An aspartate, flanked on its helix by a tryptophan and a tyrosine, puts a negative charge in a largely hydrophobic site on phosphoribosyl-ATP pyrophosphatase from Dechloromonas aromatica. This enzyme is the target, and the binder is a helical miniprotein of 78 residues. Every structure and outcome here, however believable, is computed rather than measured.

Target sequence: MSTHDILHRLSETLASRRHADPEKSYTAKLFSEGPDSILKKIGEECAELIMAAKDGKRLNIVWESTDVIYHVLVLLAFYGLSIEDVSQEMRRREGISGIDEKASRGTK

Starting binder: SLGGETPGELVLRVVLLRLLKHAYRLLKADHKAAVPSLSPAKAARQERLIRQIPAAFKNGAPVPEIARLVQELIDAQN

Folding the sequences together gives this model.
């Protein structure tokens, strides 16, 4: 079980709830209220990450980073995006850095 | 044991357990909202998993076991 697998499962689950019936899904209800609660959670978790970083506590930094990533997945789902869109953009950036000259022609 | 775990293995375990806990909380909240509309069989299956998952966390079950239970709850809601 890899982090990549769990992130994809989470993104898929969130996507399936994006347009579900708000009366039958708390997640769908939150989405139907707009993005502000998601944005608030992102801000809160970023503040916690900043505090963990200033304290220098490595496991807390990992913990708060994970919470930020999770709420970013929620935000992506709200806009019809997923972790796959982020992965695609990161691969595009690798190509811009000049690593991609042969990869863009073929199998990479 | 915690004493035999490398720092990298510990970091990975913390990340995976935290993501699985987020997934669990989302699925539990959706179950609670859906209960009035669920058949008794579907409600009972989800309720068993909702009890099993936190027990697995509390008992220190391996990440793959918790991930399997979370996937079963996802499948039960689909």
């Amino acid at each position: 079980m890899s982090t990549h697998d769990i992130l994809h499962r989470l993104s898929e689950t969130l996507a399936s709830r994006r347009h579900a019936d708000p009366e039958k899904s708390y997640t769908a209800k939150l989405f139907s209220e707009g993005p502000d609660s998601i944005l608030k959670k992102i801000g809160e978790e970023c503040a916690e990450l900043i505090m963990a970083a200033k304290d220098g506590k490595r496991l807390n930094i990992v913990w708060e980073s994970t919470d930020v990533i999770y709420h970013v997945l929620v935000l992506l789902a709200f806009y019809g995006l997923s972790i796959e869109d982020v992965s695609q953009e990161m691969r595009r950036r690798e190509g811009i850095s000049g690593i991609d000259e042969k990869a863009s022609r073929g199998t990479k | 044991s915690l004493g035999g775990e490398t720092p990298g293995e510990l970091v990975l375990r913390v990340v995976l357990l935290r993501l699985l806990k987020h997934a669990y909380r989302l699925l539990k909240a959706d179950h609670k909202a859906a209960v009035p509309s669920l058949s008794p069989a579907k409600a009972a299956r989800q309720e068993r998993l909702i009890r099993q998952i936190p027990a697995a966390f509390k008992n220190g079950a391996p990440v793959p076991e918790i991930a399997r239970l979370v996937q079963e709850l996802i499948d039960a809601q689909n």

The binder lays its first helix across the site, with a little support from its third. Each candidate is made from the running best, initially the starting binder, and compared with it.

Q: What happens with V11->A + H22->N, both in the binder's first helix?

A: The modelled interface deteriorates sharply. Beforehand, V11 rests against target V62, while H22 hydrogen-bonds to target D67 and leans on target Y70. The candidate cannot be placed reliably on the target, so its contacts are unknown. Both new side chains are smaller and may pack less well, but their effects cannot be separated here.

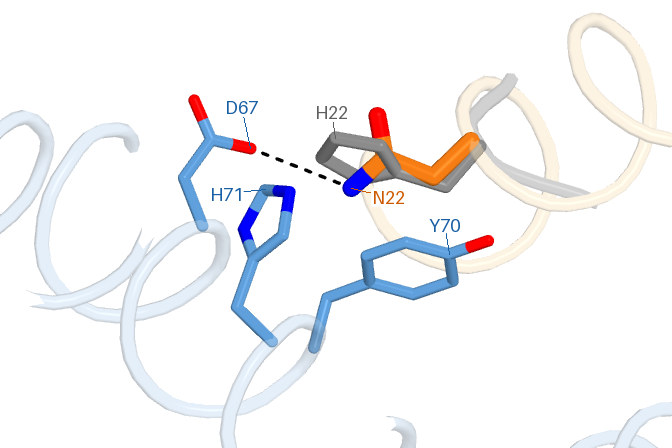
H22->N near target D67, Y70 and H71, with the old side chain in gray, the new one in orange and target residues in blue. Throughout, dashed lines are the polar contacts of just the one model drawn; the text counts only contacts that most of the models share.

Q: How does L10->F + H22->S fare?

A: There is a large deterioration, and no dependable model of the complex emerges. Binder L10 had touched target L59, where phenylalanine would need more room. Serine is probably too short to reach both target D67 and Y70 as histidine does. Either substitution, or both, could be responsible.

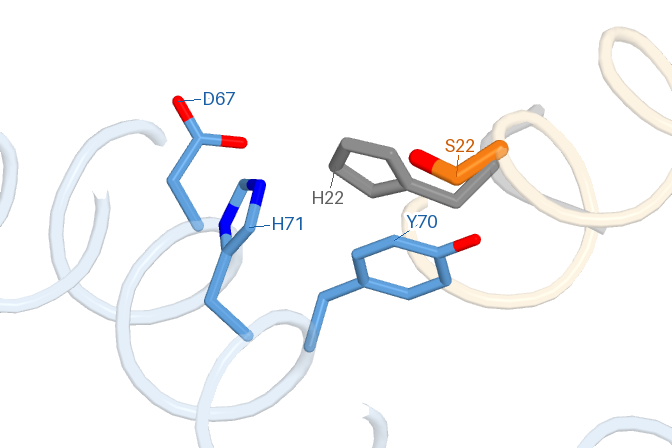
H22->S beside target D67, Y70 and H71.

Q: What does L26->Y do, farther along the first helix?

A: It makes the modelled interface much worse. The leucine sits against target L14 and T27, whereas with tyrosine the binder's placement becomes uncertain. A rigid ring tipped with a hydroxyl may not fit this recess.

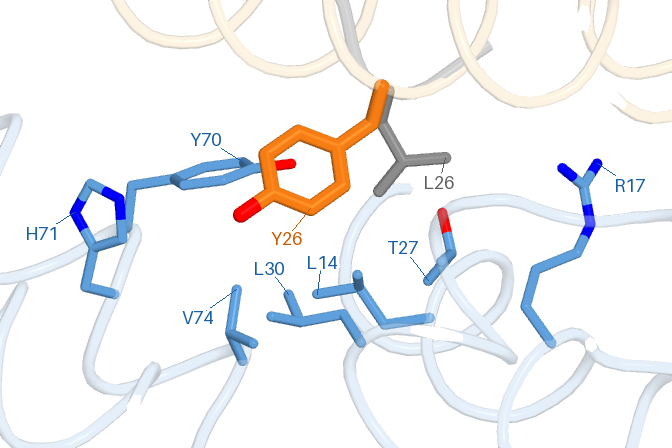
L26->Y among target L14, R17, T27 and Y70.

Q: What comes of L10->V + R18->L?

A: The modelled interface deteriorates severely, leaving no trustworthy arrangement of the two proteins. Valine shortens the side chain that met target L59. Leucine removes the charge of R18, which lay along target W63 and T66 and formed a salt bridge with target D67. The pair does not reveal how much each change costs.

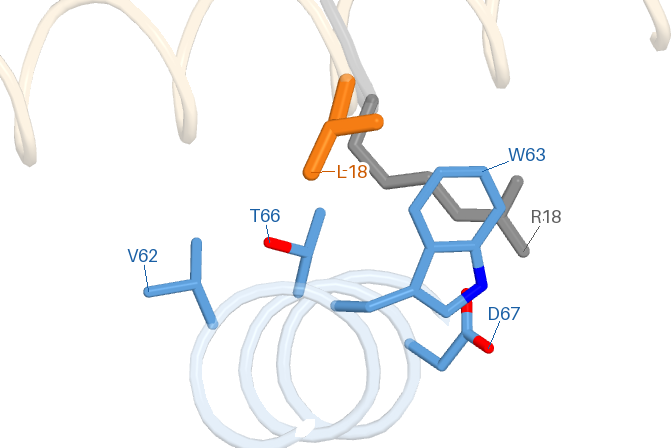
R18->L with target V62, W63, T66 and D67.

Q: What is the effect of L26->M?

A: The modelled interface improves, and this candidate becomes the running best. Methionine keeps the leucine's contacts with target L14 and T27 and also reaches target T13. Its longer, unbranched chain can plausibly bend to follow a surface that tyrosine's ring cannot.

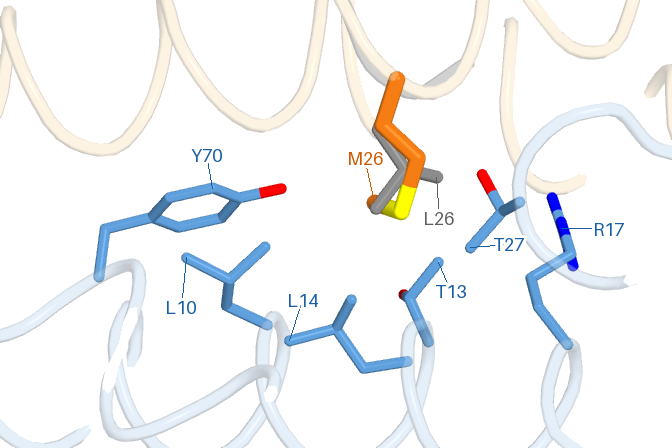
L26->M amid target T13, L14, R17 and T27.

Q: With M26 carried forward, how does H22->N do alone?

A: A steep deterioration follows, and the prediction no longer settles on a clear binding position. This time the loss belongs to position 22. Asparagine can form hydrogen bonds, but it probably lacks the reach and ring surface to engage target D67 and Y70 together.

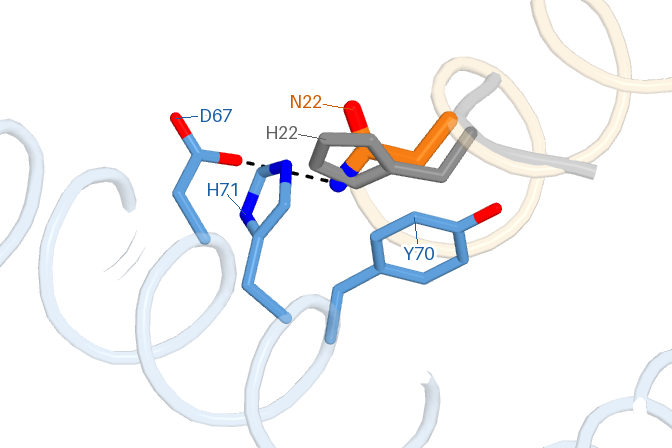
H22->N next to target D67, Y70 and H71.

Q: What about L20->V, in the middle of the first helix?

A: The modelled interface deteriorates, so L20 stays. Leucine and valine both touch target I6, and the contacts alone do not explain the difference. Valine's shorter reach or lower helix propensity may contribute.

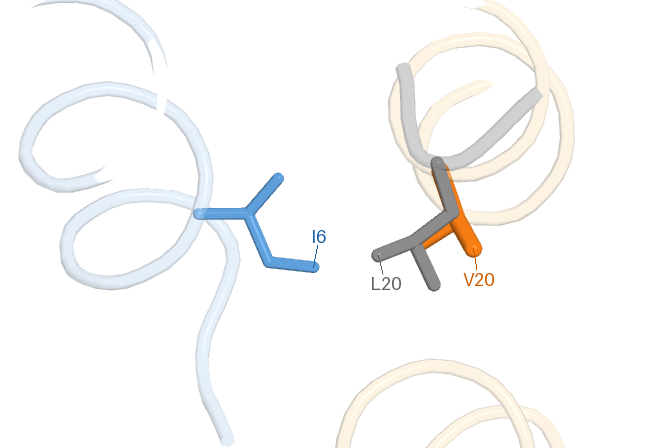
L20->V beside target I6.

Q: What happens when R18->L is made by itself?

A: The modelled interface deteriorates greatly, with no reliable placement to inspect. Leucine is hydrophobic, like the part of the arginine chain nearest the backbone, and might still suit target W63. It cannot form the salt bridge to target D67, however, which suggests that this position needs charge and length.

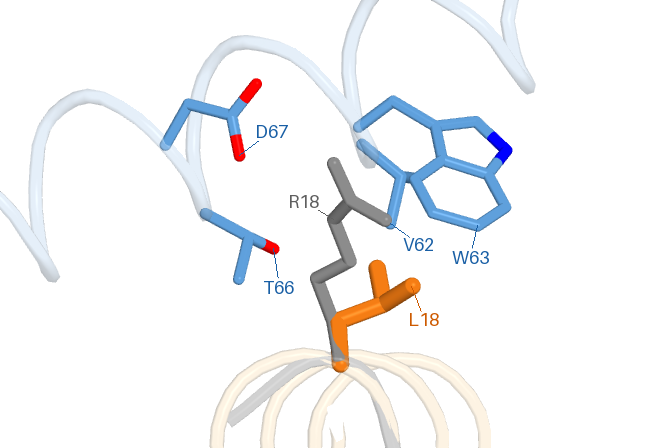
R18->L facing target W63, T66 and D67.

Q: How does the interface respond to L19->N?

A: It deteriorates heavily in the model, and the binder's position is left in doubt. L19 nestles among target I6, L7, L10 and T66, in the middle of the hydrophobic patch. An amide buried there would probably give up its bonds to water without finding good replacements.

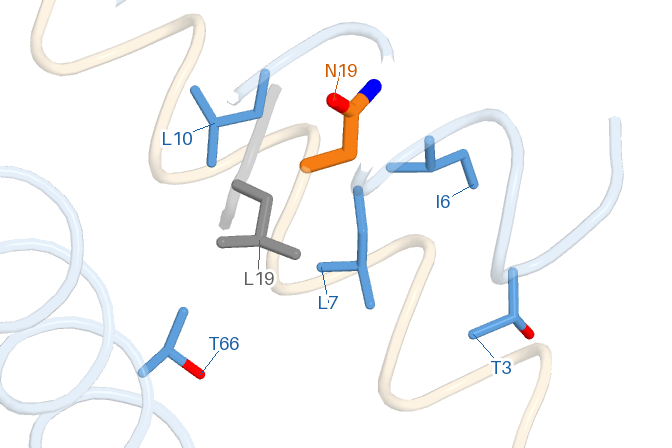
L19->N among target I6, L7, L10 and T66.

Q: What does A34->I bring, late in the first helix?

A: It brings a large deterioration. The alanine only grazes target K24, and the isoleucine candidate gives no convincing complex, so contacts offer little explanation. A bulky, beta-branched residue might crowd the target's loop or disturb the binder's own helix.

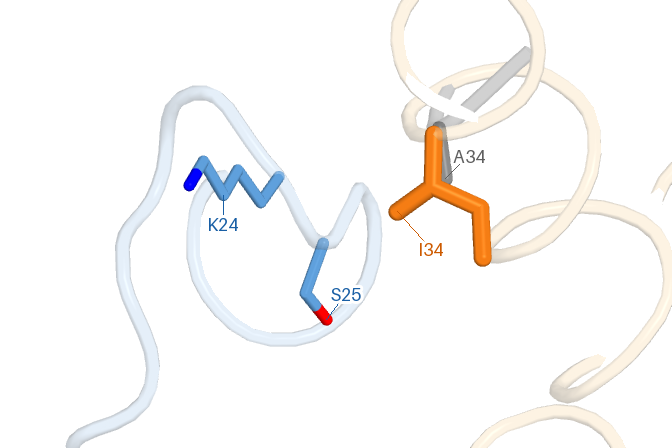
A34->I near target K24 and S25.

Q: Where does L16->Q lead?

A: The modelled interface improves greatly, giving a new running best. Like leucine, glutamine lies against target T3 and I6, but it also hydrogen-bonds to that threonine. This edge of the hydrophobic patch seems to suit a side chain with a carbon stem for packing and a polar tip for bonding.

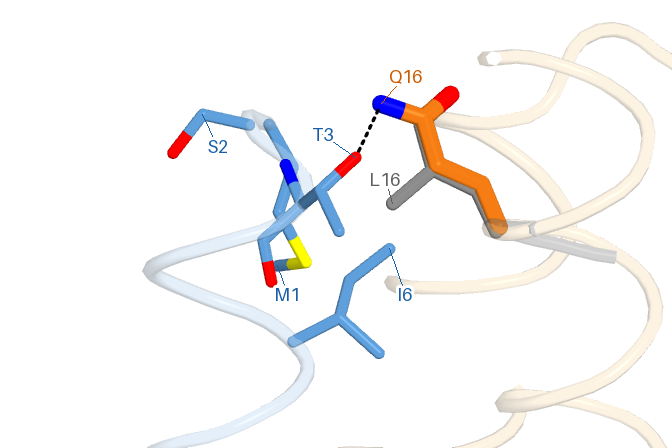
L16->Q with target M1, S2, T3 and I6.

Q: With Q16 now in place, what does M26->Y do?

A: The modelled interface is far poorer, and M26 is kept. Methionine's fit against target T13, L14 and T27 gives way to an unresolved arrangement. Tyrosine has now lost to both leucine and methionine, which supports the idea that its ring is too broad or stiff for this space.

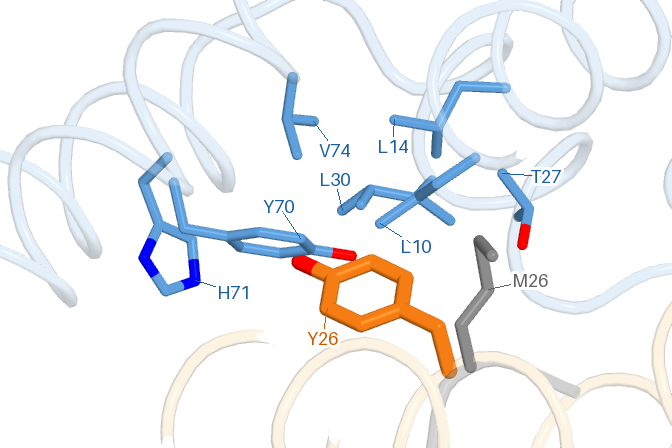
M26->Y among target L10, L14, T27 and Y70.

Q: How does H22->L + Q71->A turn out?

A: The modelled interface deteriorates strongly. L22 touches target D67 and Y70 but cannot hydrogen-bond to the aspartate. In the third helix, A71 loses the hydrogen bond that Q71 makes to target R9 in the running best. Binder I74 now meets that arginine and binder D75 forms a salt bridge with it, yet these gains do not compensate. Either lost hydrogen bond could matter.

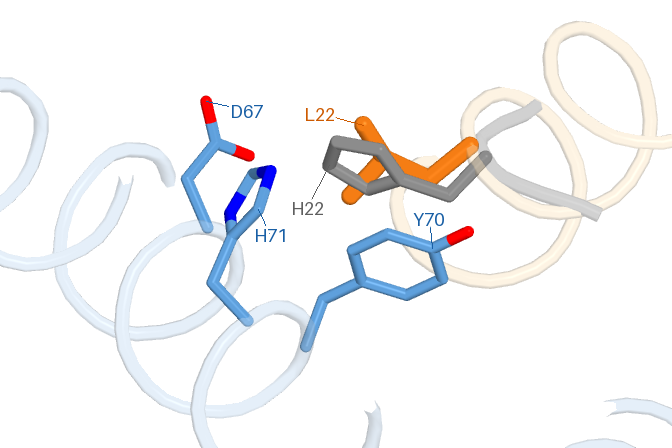
H22->L beside target D67, Y70 and H71.

Q: What follows from I74->H, in the third helix?

A: The modelled interface deteriorates. Histidine presses against target T13, which isoleucine only brushes, but binder Q71 loses its hydrogen bond to target R9. An added contact does not guarantee a better design, and histidine may simply fit this margin awkwardly.

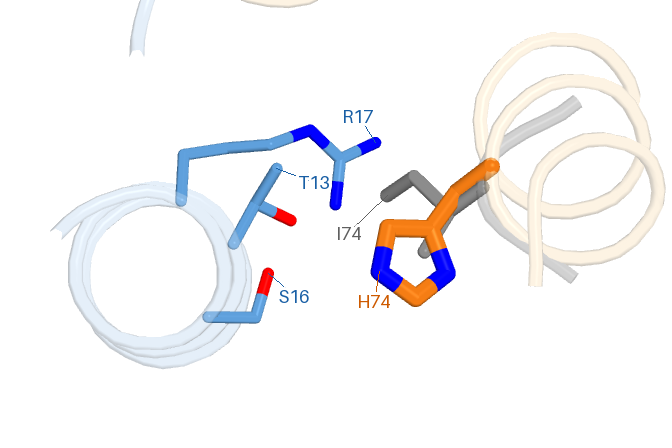
I74->H near target T13, S16 and R17.

Q: What is the result of L12->E + I74->V?

A: The modelled interface improves, and both substitutions join the running best. In the first helix, E12 hydrogen-bonds to target T3, which leucine hardly reached. V74, like isoleucine, only skims target T13. The new bond is an appealing explanation, though neither substitution is tested alone. The bond from binder Q71 to target R9 disappears here too, so losing it need not sink a candidate.

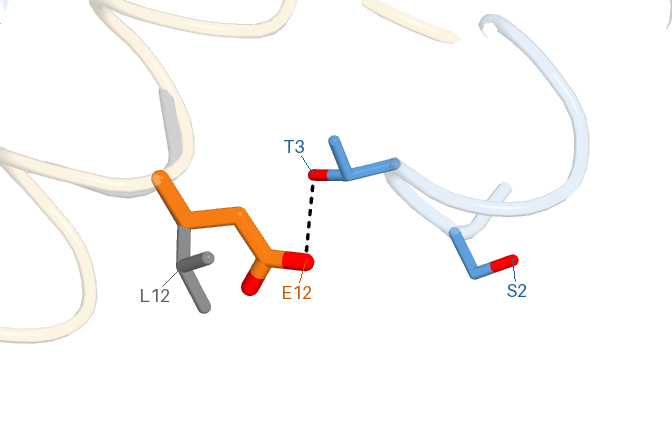
L12->E beside target S2 and T3.

Q: How does H22->Y + Q52->E compare?

A: The modelled interface holds about level, and the running best is unchanged. Tyrosine preserves the hydrogen bond to target D67 and lies against both it and target Y70, while binder L19 picks up contact with target L10. Position 52, in the second helix, has no lasting contact with the target either way. A ring that can donate a hydrogen bond therefore appears acceptable at position 22.

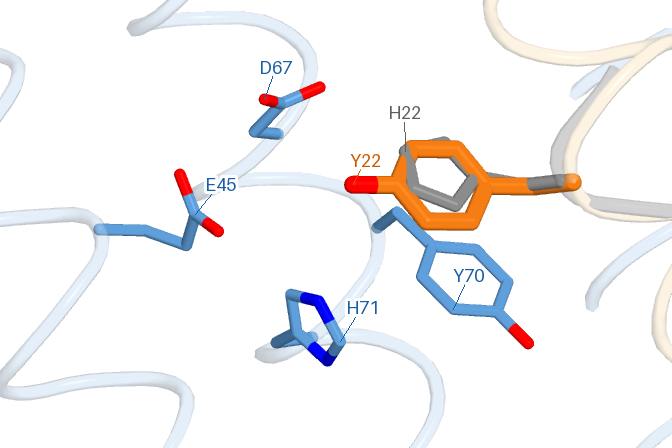
H22->Y with target E45, D67, Y70 and H71.

Q: What happens with R18->Y?

A: The modelled interface deteriorates by a wide margin. Tyrosine still lies on target W63 and T66, but the salt bridge to target D67 is gone. Together with the leucine result, this implies that packing cannot stand in for arginine's charge.

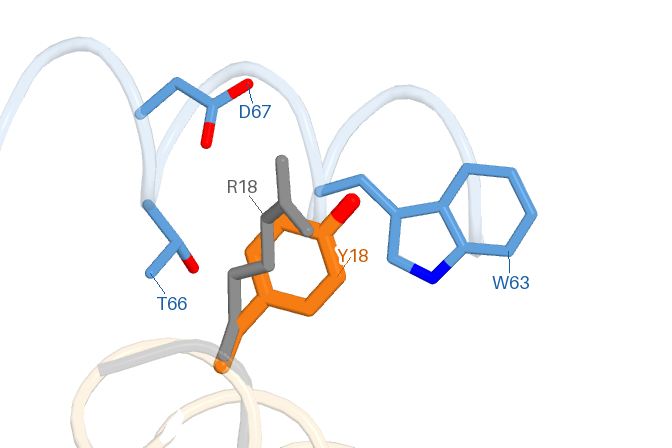
R18->Y against target W63, T66 and D67.

The best design overall carries L12->E + L16->Q + L26->M + I74->V. Its interface is confidently predicted and is far better in the model than that of the starting binder.

Final binder: SLGGETPGELVERVVQLRLLKHAYRMLKADHKAAVPSLSPAKAARQERLIRQIPAAFKNGAPVPEIARLVQELVDAQN

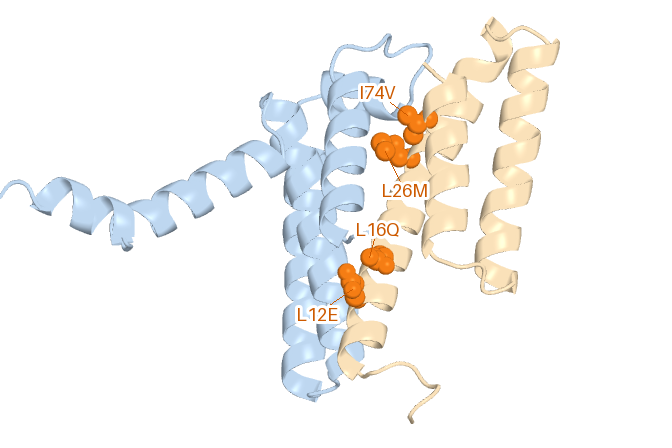
The whole final complex, with the target in pale blue, the binder in pale orange and side chains that differ from the start as orange spheres.

The predictions favor a binder whose first helix meets target D67 with two partners: arginine at 18 for a salt bridge, and a hydrogen-bonding ring at 22, either histidine or apparently tyrosine. Beside these they favor leucines at 19 and 20 on the hydrophobic patch around target I6, and a flexible methionine at 26. Near target T3 they prefer polar tips, clearly glutamine at 16 and possibly glutamate at 12, which is tested only alongside valine at 74.

Other contacts complete the modelled interface without being tested singly. Binder L10 and V11 cover target L59 and V62, and binder A29 and A33 lie against target Y26. Binder D30 forms a salt bridge with target R17 and hydrogen bonds along target S25 to T27.

The predictions disfavor trading the charge at 18 for leucine or tyrosine, placing asparagine at 19 or 22, and shortening 20 to valine. They also count against added bulk in the form of tyrosine at 26, isoleucine at 34 or histidine at 74.